# Fitting a minibinder to a Panacea domain protein

A tryptophan on a loop is the most distinctive residue of this binding site, offering a broad aromatic ring for a partner to rest against. It belongs to the target, a Panacea domain-containing protein from Lactococcus garvieae. All structures and binding outcomes here are computed, not measured.

Target sequence: MYKSMDIADYFITKANDMGQPLDNLRLQKYLYYFEAMMLVEVGTPLIEEDFEKWQYGPVLPSVYYEYKQFGNADILKPADHFIIEDWENLEFRESTFDITDFENNIPNDDKELIEQLIKILNTYGTFELVNMTHEHDEWKNAEDDILAGTRQLIYNQEKIKQYFEQNPKAQIWKNKHLINS

Starting minibinder, 72 residues: MTARERRRAELIAAYQRLARPWDYIRDQHEGEIENAEKAGDLEKARRVSEDLARLREKFFANFEGYERQIAA

The predicted pose of the binder on its target:
Amino acid sequence: MYKSMDIADYFITKANDMGQPLDNLRLQKYLYYFEAMMLVEVGTPLIEEDFEKWQYGPVLPSVYYEYKQFGNADILKPADHFIIEDWENLEFRESTFDITDFENNIPNDDKELIEQLIKILNTYGTFELVNMTHEHDEWKNAEDDILAGTRQLIYNQEKIKQYFEQNPKAQIWKNKHLINS
Amino acid sequence: MTARERRRAELIAAYQRLARPWDYIRDQHEGEIENAEKAGDLEKARRVSEDLARLREKFFANFEGYERQIAA
């Protein structure tokens, strides 16, 4: 199980290494496709936090609020985080992303899947990705509630998996020809 | 810089570093309250509202005057 902030910071770091930094909106779409790919290909959910259904598609709220400070600008490196561990006693710690530690604690296969995914997603425009997520059943079936501003509409992981399994064309992480030509 | 000015600057910096996790927690509680109210679960709405008020008080206990100084 990945902590949402750690996997977000990994995506930010790798995207910058590839010369195509992410803004907050693209970051959320990349993380969603990562969860979808891992649910389909590995069969288990890998991100601790549930995605919410927002106007511009799936969002991890903790990650969104952390990177809201950059508005629409590219995120050029992971932020220095304050993590509240105990709200009752106001206990918190500073957290700085350590890419070496992160890579030492994940399977090499996952690292390769993430790198390939980022390269493929880099070939899509931001609103192209948003529009594709709007066609996914979880978002589409909640569209009226989303546009009315209903809060905390949650993606169901099993339904995400089922949608992508039943709609192979949506599995855009398999479009390897986009980066191999 | 005077001792008062230094302490104010320290409080502002501390608030800015905690604002992001606070915004997330506040938003989550507000969403729960709104959804509980719409579902007619007034006991849950009251409990979550009381929890949020308690957390806000704890969070801002040492940041007196911060909102006045920032909002201007």

The binder's first helix supplies most of the interface, while its second approaches the target loop bearing that tryptophan, Trp87. Each variant is made from, and compared with, the best design so far, called the working design.

## The target's helical face and neighbouring loops

What happens to the starting design with R20M+E32K+F59D?

Predicted binding is much weaker, and the binder cannot be placed reliably. Its Arg20 normally forms a salt bridge with target Glu66 and a hydrogen bond to the backbone of target Asp80, which methionine's side chain cannot reproduce. E32K reverses a charge near target Gln152, and F59D puts a carboxylate beside the target's hydrophobic Trp87 and Leu90. Any of these could be responsible.

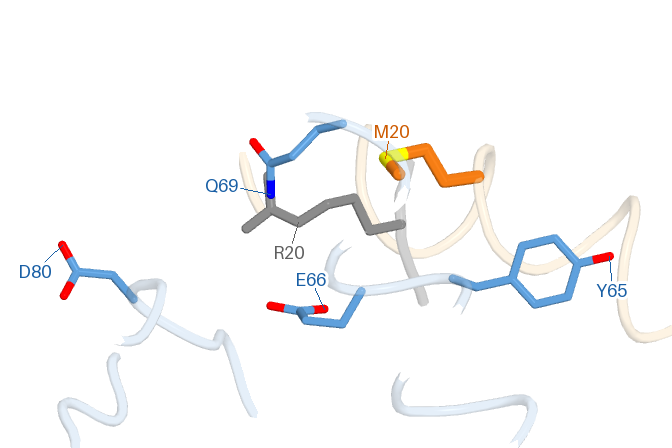
R20M near target Tyr65, Glu66, Gln69 and Asp80, with the old side chain gray, the new one orange and target residues blue. Each close-up shows one of several predicted models, with close polar atoms joined by dashes; the text goes by what most predictions agree on, which may be fewer bonds.

How does R20H+W22F compare with the starting design?

The modelled interaction gets weaker. Binder His20 still meets target Gln69 but lacks arginine's links to Glu66 and Asp80. Binder Phe22 rests against target Trp87 as the tryptophan does, so position 20 is the likelier cause, though neither change is tested alone.

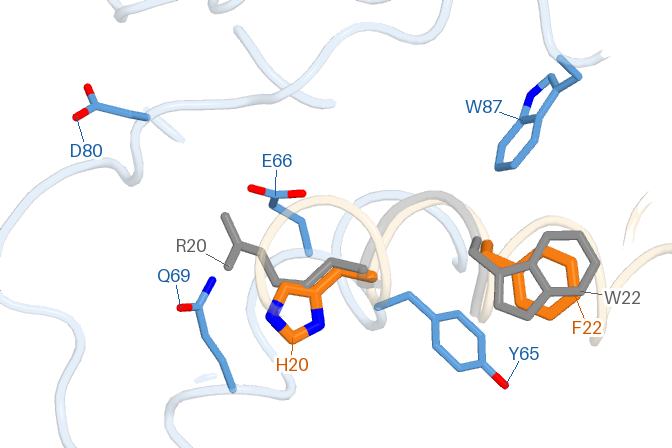
R20H+W22F with target Tyr65, Glu66, Gln69, Asp80 and Trp87.

What follows from D27N+E32L+L55I?

This set is predicted to be very harmful, leaving no dependable model of the complex. Binder Asp27 hydrogen-bonds to target Tyr65 and pairs with the charge of target Arg151; asparagine has a similar shape but is neutral. Losing that charge may matter, as may the leucine near target Gln152 or the differently branched side chain beside target Trp87.

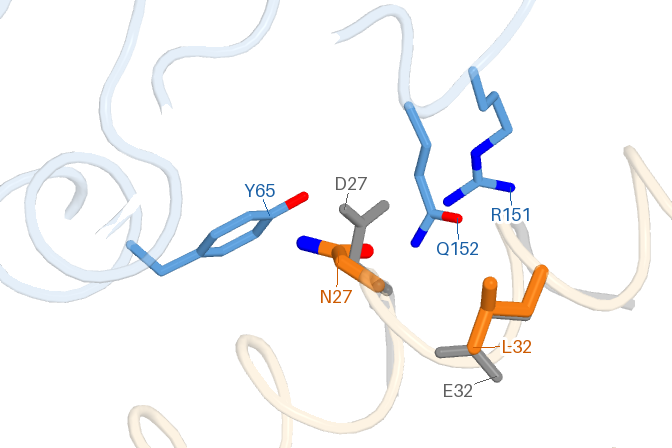
D27N+E32L overlaid on the earlier design's pose, with target Tyr65, Arg151 and Gln152.

## The target's strands and adjoining polar surface

What does A19G+P21I do in the binder's first helix?

Predicted binding is stronger, and this becomes the working design. Binder Pro21 lies against target Ile84, whereas Ile21 meets target Phe82, and binder Arg17 gains contact with target His81. Isoleucine plausibly suits the aromatic surface while restoring the backbone hydrogen bond that proline denies a helix. Binder position 19 has no consistent target contact before or after, but an indirect contribution remains possible.

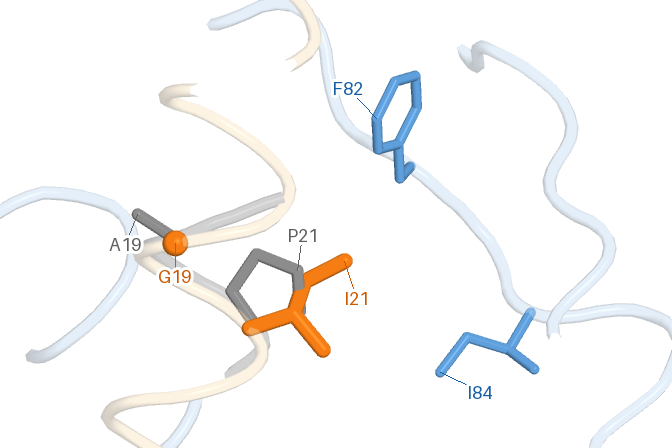
A19G+P21I with target Phe82 and Ile84.

How does the new working design respond to R17I+Y24E+L55M?

The modelled interaction gets far weaker, with no trustworthy binding arrangement. Isoleucine cannot keep binder Arg17's salt bridge to target Glu94. Glutamate replaces the ring of binder Tyr24, which covers target Pro61, Ser62 and Tyr65, with a charge probably ill suited to that patch. Binder Leu55 only grazes target Trp87, making its replacement a less obvious cause.

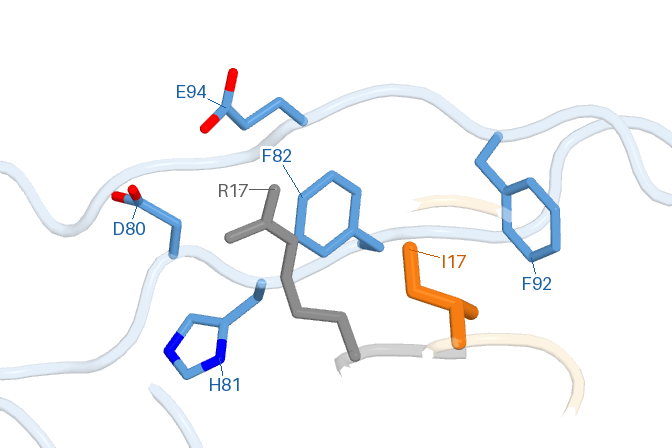
R17I with target Asp80, His81, Phe82, Phe92 and Glu94.

What is the effect of R20M+Q28N?

Predicted binding is much weaker, and the binder's placement is uncertain. Methionine again removes binder Arg20's polar links to target Glu66. Asparagine keeps the amide of binder Gln28 but is one carbon shorter, so it may fall short of the hydrogen bond to target Glu52. The two effects cannot be separated.

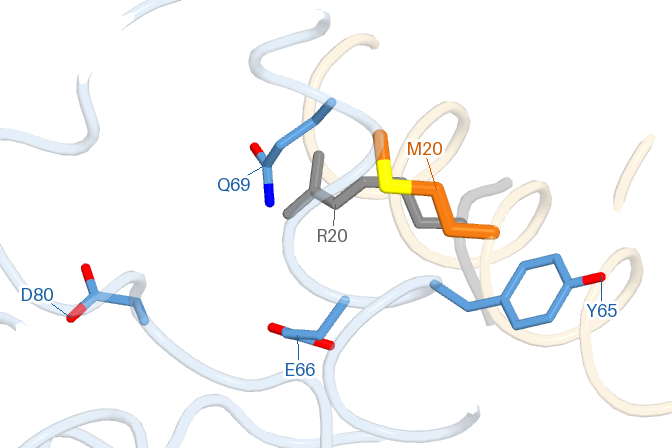
R20M with target Tyr65, Glu66, Gln69 and Asp80.

## Around the target's aromatic residues

Which way does I25V+E32Q move the prediction?

The modelled interaction gets stronger, and both changes are carried forward. Binder Val25 keeps isoleucine's contact with target Trp87, and binder Gln32 keeps a backbone hydrogen bond to target Gln152. Elsewhere, binder Ile21 reaches target Ile84, and binder Gln28 adds a hydrogen bond to Gln152. The changed residues' own contacts do not explain the gain; the helix may settle a little differently.

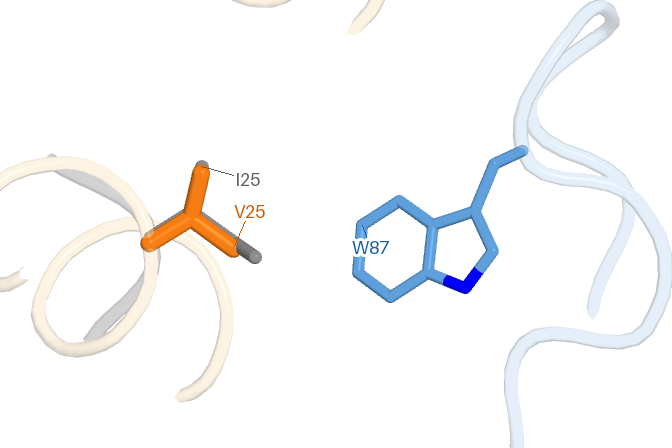
I25V beside target Trp87.

What about V25N+F59M?

The pair is predicted to be harmful. Binder Asn25 still touches target Trp87, but presents a polar amide to the ring. Binder Phe59 spans target Trp87 and Leu90, whereas Met59 retains only Leu90. Binder Leu55 closes in on Trp87, while binder Lys58 stops resting against target Glu88. Poorer hydrophobic cover of this loop is a reasonable explanation.

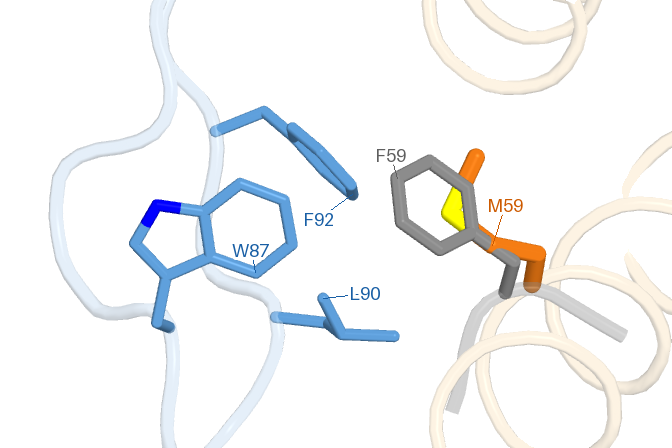
F59M with target Trp87, Leu90 and Phe92.

How does L18Q+L55N fare?

Predicted binding is far weaker, and no convincing complex emerges. Binder Leu18 sits against target Phe82 and Phe92, while binder Leu55 brushes target Trp87. Amides are costly to bury without hydrogen-bond partners, which may explain the result. Position 18 has more contact to lose, but is not tested alone.

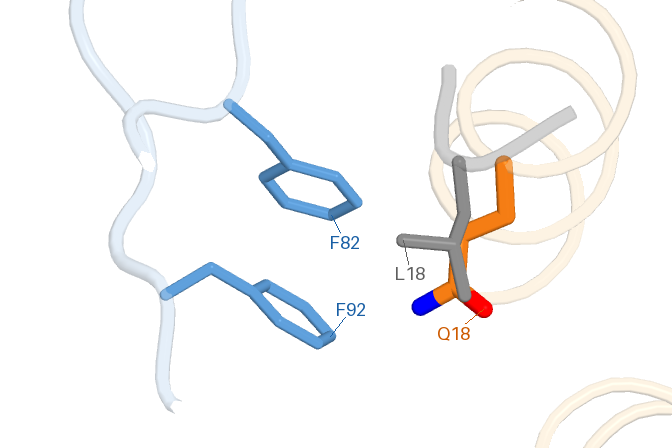
L18Q overlaid on the earlier design's pose, with target Phe82 and Phe92.

What comes of A14R+Y24H+E34S?

The modelled interaction gets much weaker. Binder Ala14 fits against target Phe82, but the long arginine only skims it, and binder Leu18 loses that ring too. Binder Arg17 leaves target Asp80 and His81, and binder His24 keeps target Ser62 and Tyr65 but misses Pro61. E34S removes a salt bridge to target Arg151. A new one between binder Asp23 and target Lys68 apparently cannot offset the looser fit.

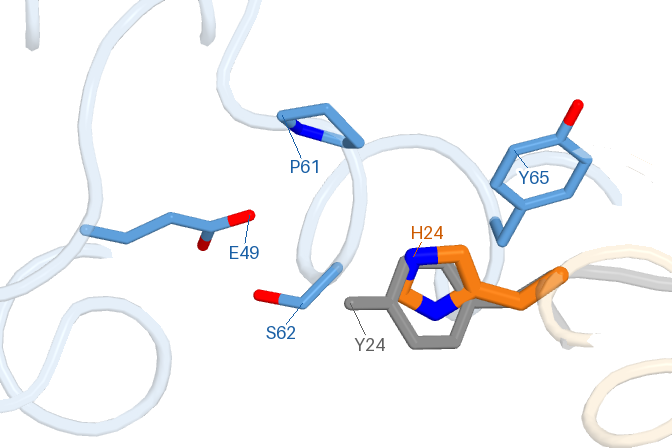
Y24H with target Glu49, Pro61, Ser62 and Tyr65.

Where does D23M+V25W+E30M lead?

These changes are predicted to be very harmful, and the binder's position becomes unreliable. In the working design, Asp23 contacts target Tyr65, Val25 meets target Trp87, and Glu30 forms a salt bridge with target Arg151. Tryptophan may be too bulky for valine's place, and methionine cannot preserve the charge pairing.

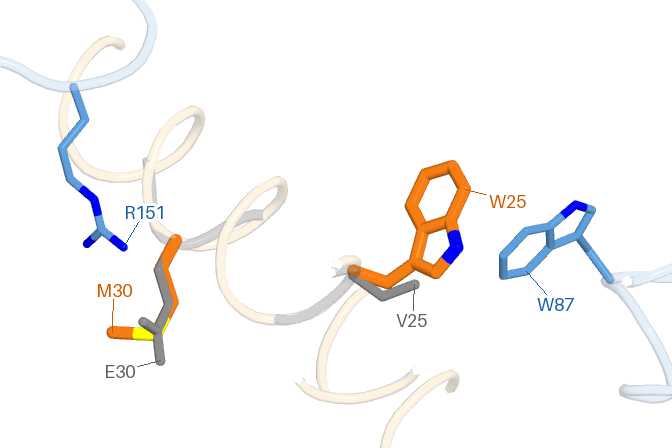
V25W+E30M overlaid on the earlier design's pose, with target Trp87 and Arg151.

## From target Tyr65 out to the loops

What results from R20N+E34A+Y66F?

Predicted binding is stronger, so this variant becomes the working design. Binder Asn20 gives up the salt bridge to target Glu66 but keeps the hydrogen bond to its backbone, adds one to target Gln69, and lies against target Tyr65. A compact amide may fit here in a way that methionine and histidine do not. Binder Ala34 loses the salt bridge to target Arg151, and binder Phe66 only grazes target Phe92. Neither lost bridge appears essential, although credit belongs to the whole set.

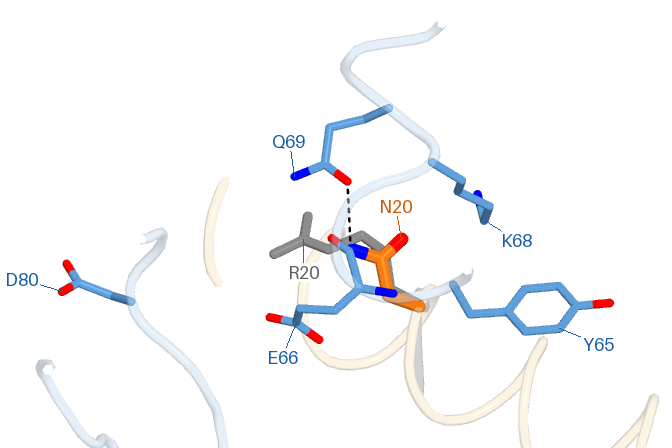
R20N with target Tyr65, Glu66, Lys68, Gln69 and Asp80.

What happens when D27Y+E30Y exchanges two acids for tyrosines?

The modelled interaction gets weaker. Binder Tyr27 hydrogen-bonds to target Glu52 and Trp54 and touches Pro61 and Tyr65. However, neither new tyrosine keeps a salt bridge to target Arg151, and binder Gln28 loses its hydrogen bond to Glu52. The added contacts seem worth less than the network they displace.

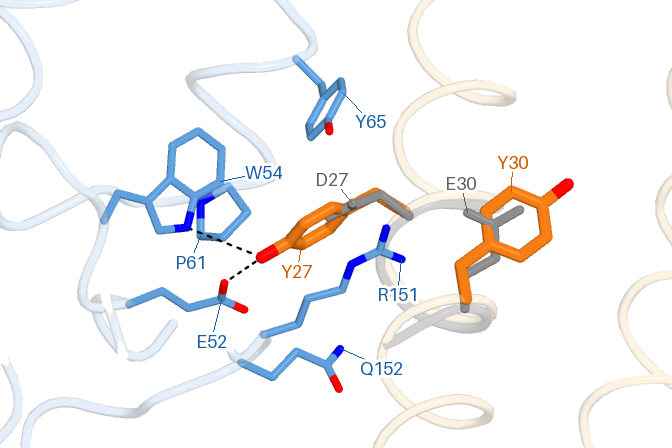
D27Y+E30Y with target Glu52, Trp54, Pro61, Tyr65, Arg151 and Gln152.

How does the working design take V25F+F59S?

Predicted binding is much weaker. Despite its size, binder Phe25 makes no lasting target contact, while binder Ser59 loses target Leu90 and scarcely reaches Trp87. Binder Leu18 and Asn62 pick up contacts with that loop, but Leu18 loses target Phe92, and binder Asn20 loses target Tyr65 and its bond to the Glu66 backbone. A poor fit at the loop seems to disturb distant parts of the interface.

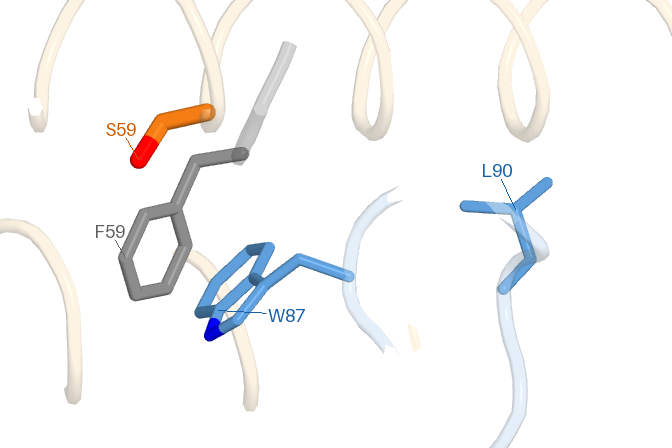
F59S with target Trp87 and Leu90.

What difference does D27E+Q28H make?

The pair is predicted to be very harmful. Binder Glu27 retains the salt bridge to target Arg151 but loses aspartate's hydrogen bonds to that residue and to target Tyr65. Binder His28 holds target Gln152 but loses Glu52. The binder's Asn20 and Gln32 also shed contacts. Side-chain length and geometry probably matter here as well as charge.

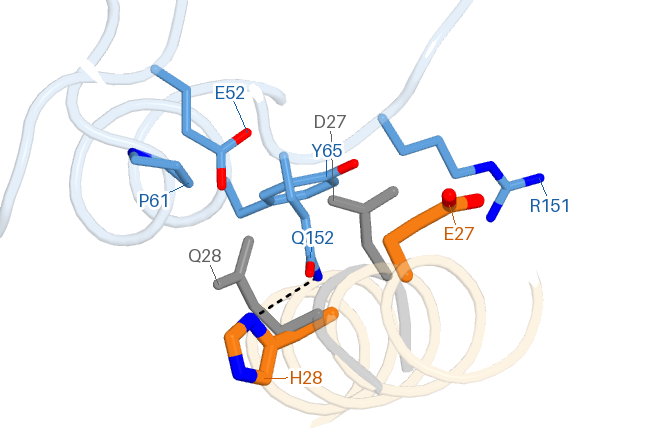
D27E+Q28H with target Glu52, Pro61, Tyr65, Arg151 and Gln152.

## The whole interface

The best design carries A19G+R20N+P21I+I25V+E32Q+E34A+Y66F. Its interface is modelled with confidence, and its predicted binding is much stronger than that of the starting design.

Final sequence: MTARERRRAELIAAYQRLGNIWDYVRDQHEGQIANAEKAGDLEKARRVSEDLARLREKFFANFEGFERQIAA

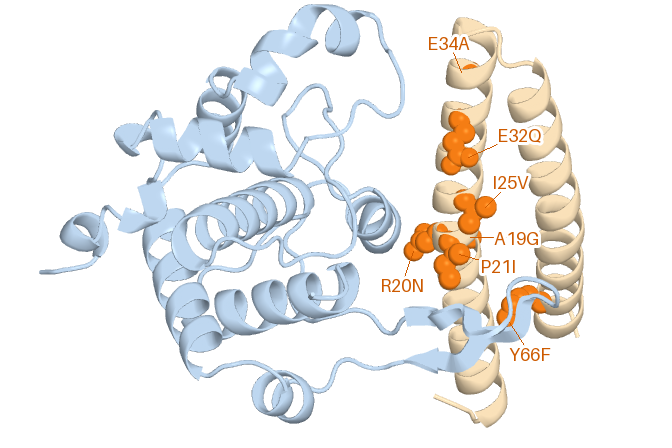
The final complex, with the target pale blue, the binder pale orange and side chains that differ from the start as orange spheres.

Because every variant combines changes, preferences at single positions are inferences. The predictions favor compact hydrophobic residues on the binder's first helix: Ala14, Leu18 and Ile21 against target Phe82, and Val25 against target Trp87. They favor aromatic rings at binder Tyr24, over target Pro61 and Tyr65, and at binder Phe59, against target Trp87 and Leu90.

Among polar residues, they favor binder Asn20 beside target Glu66 and Gln69, binder Asp27 linking target Tyr65 and Arg151, binder Glu30 also pairing with Arg151, and binder Gln28 reaching target Glu52 and Gln152. In the binder, they argue against methionine at 20, bulk at 14 or 25, polar replacements at 18, 25 or 59, and even conservative changes to Asp27 and Gln28.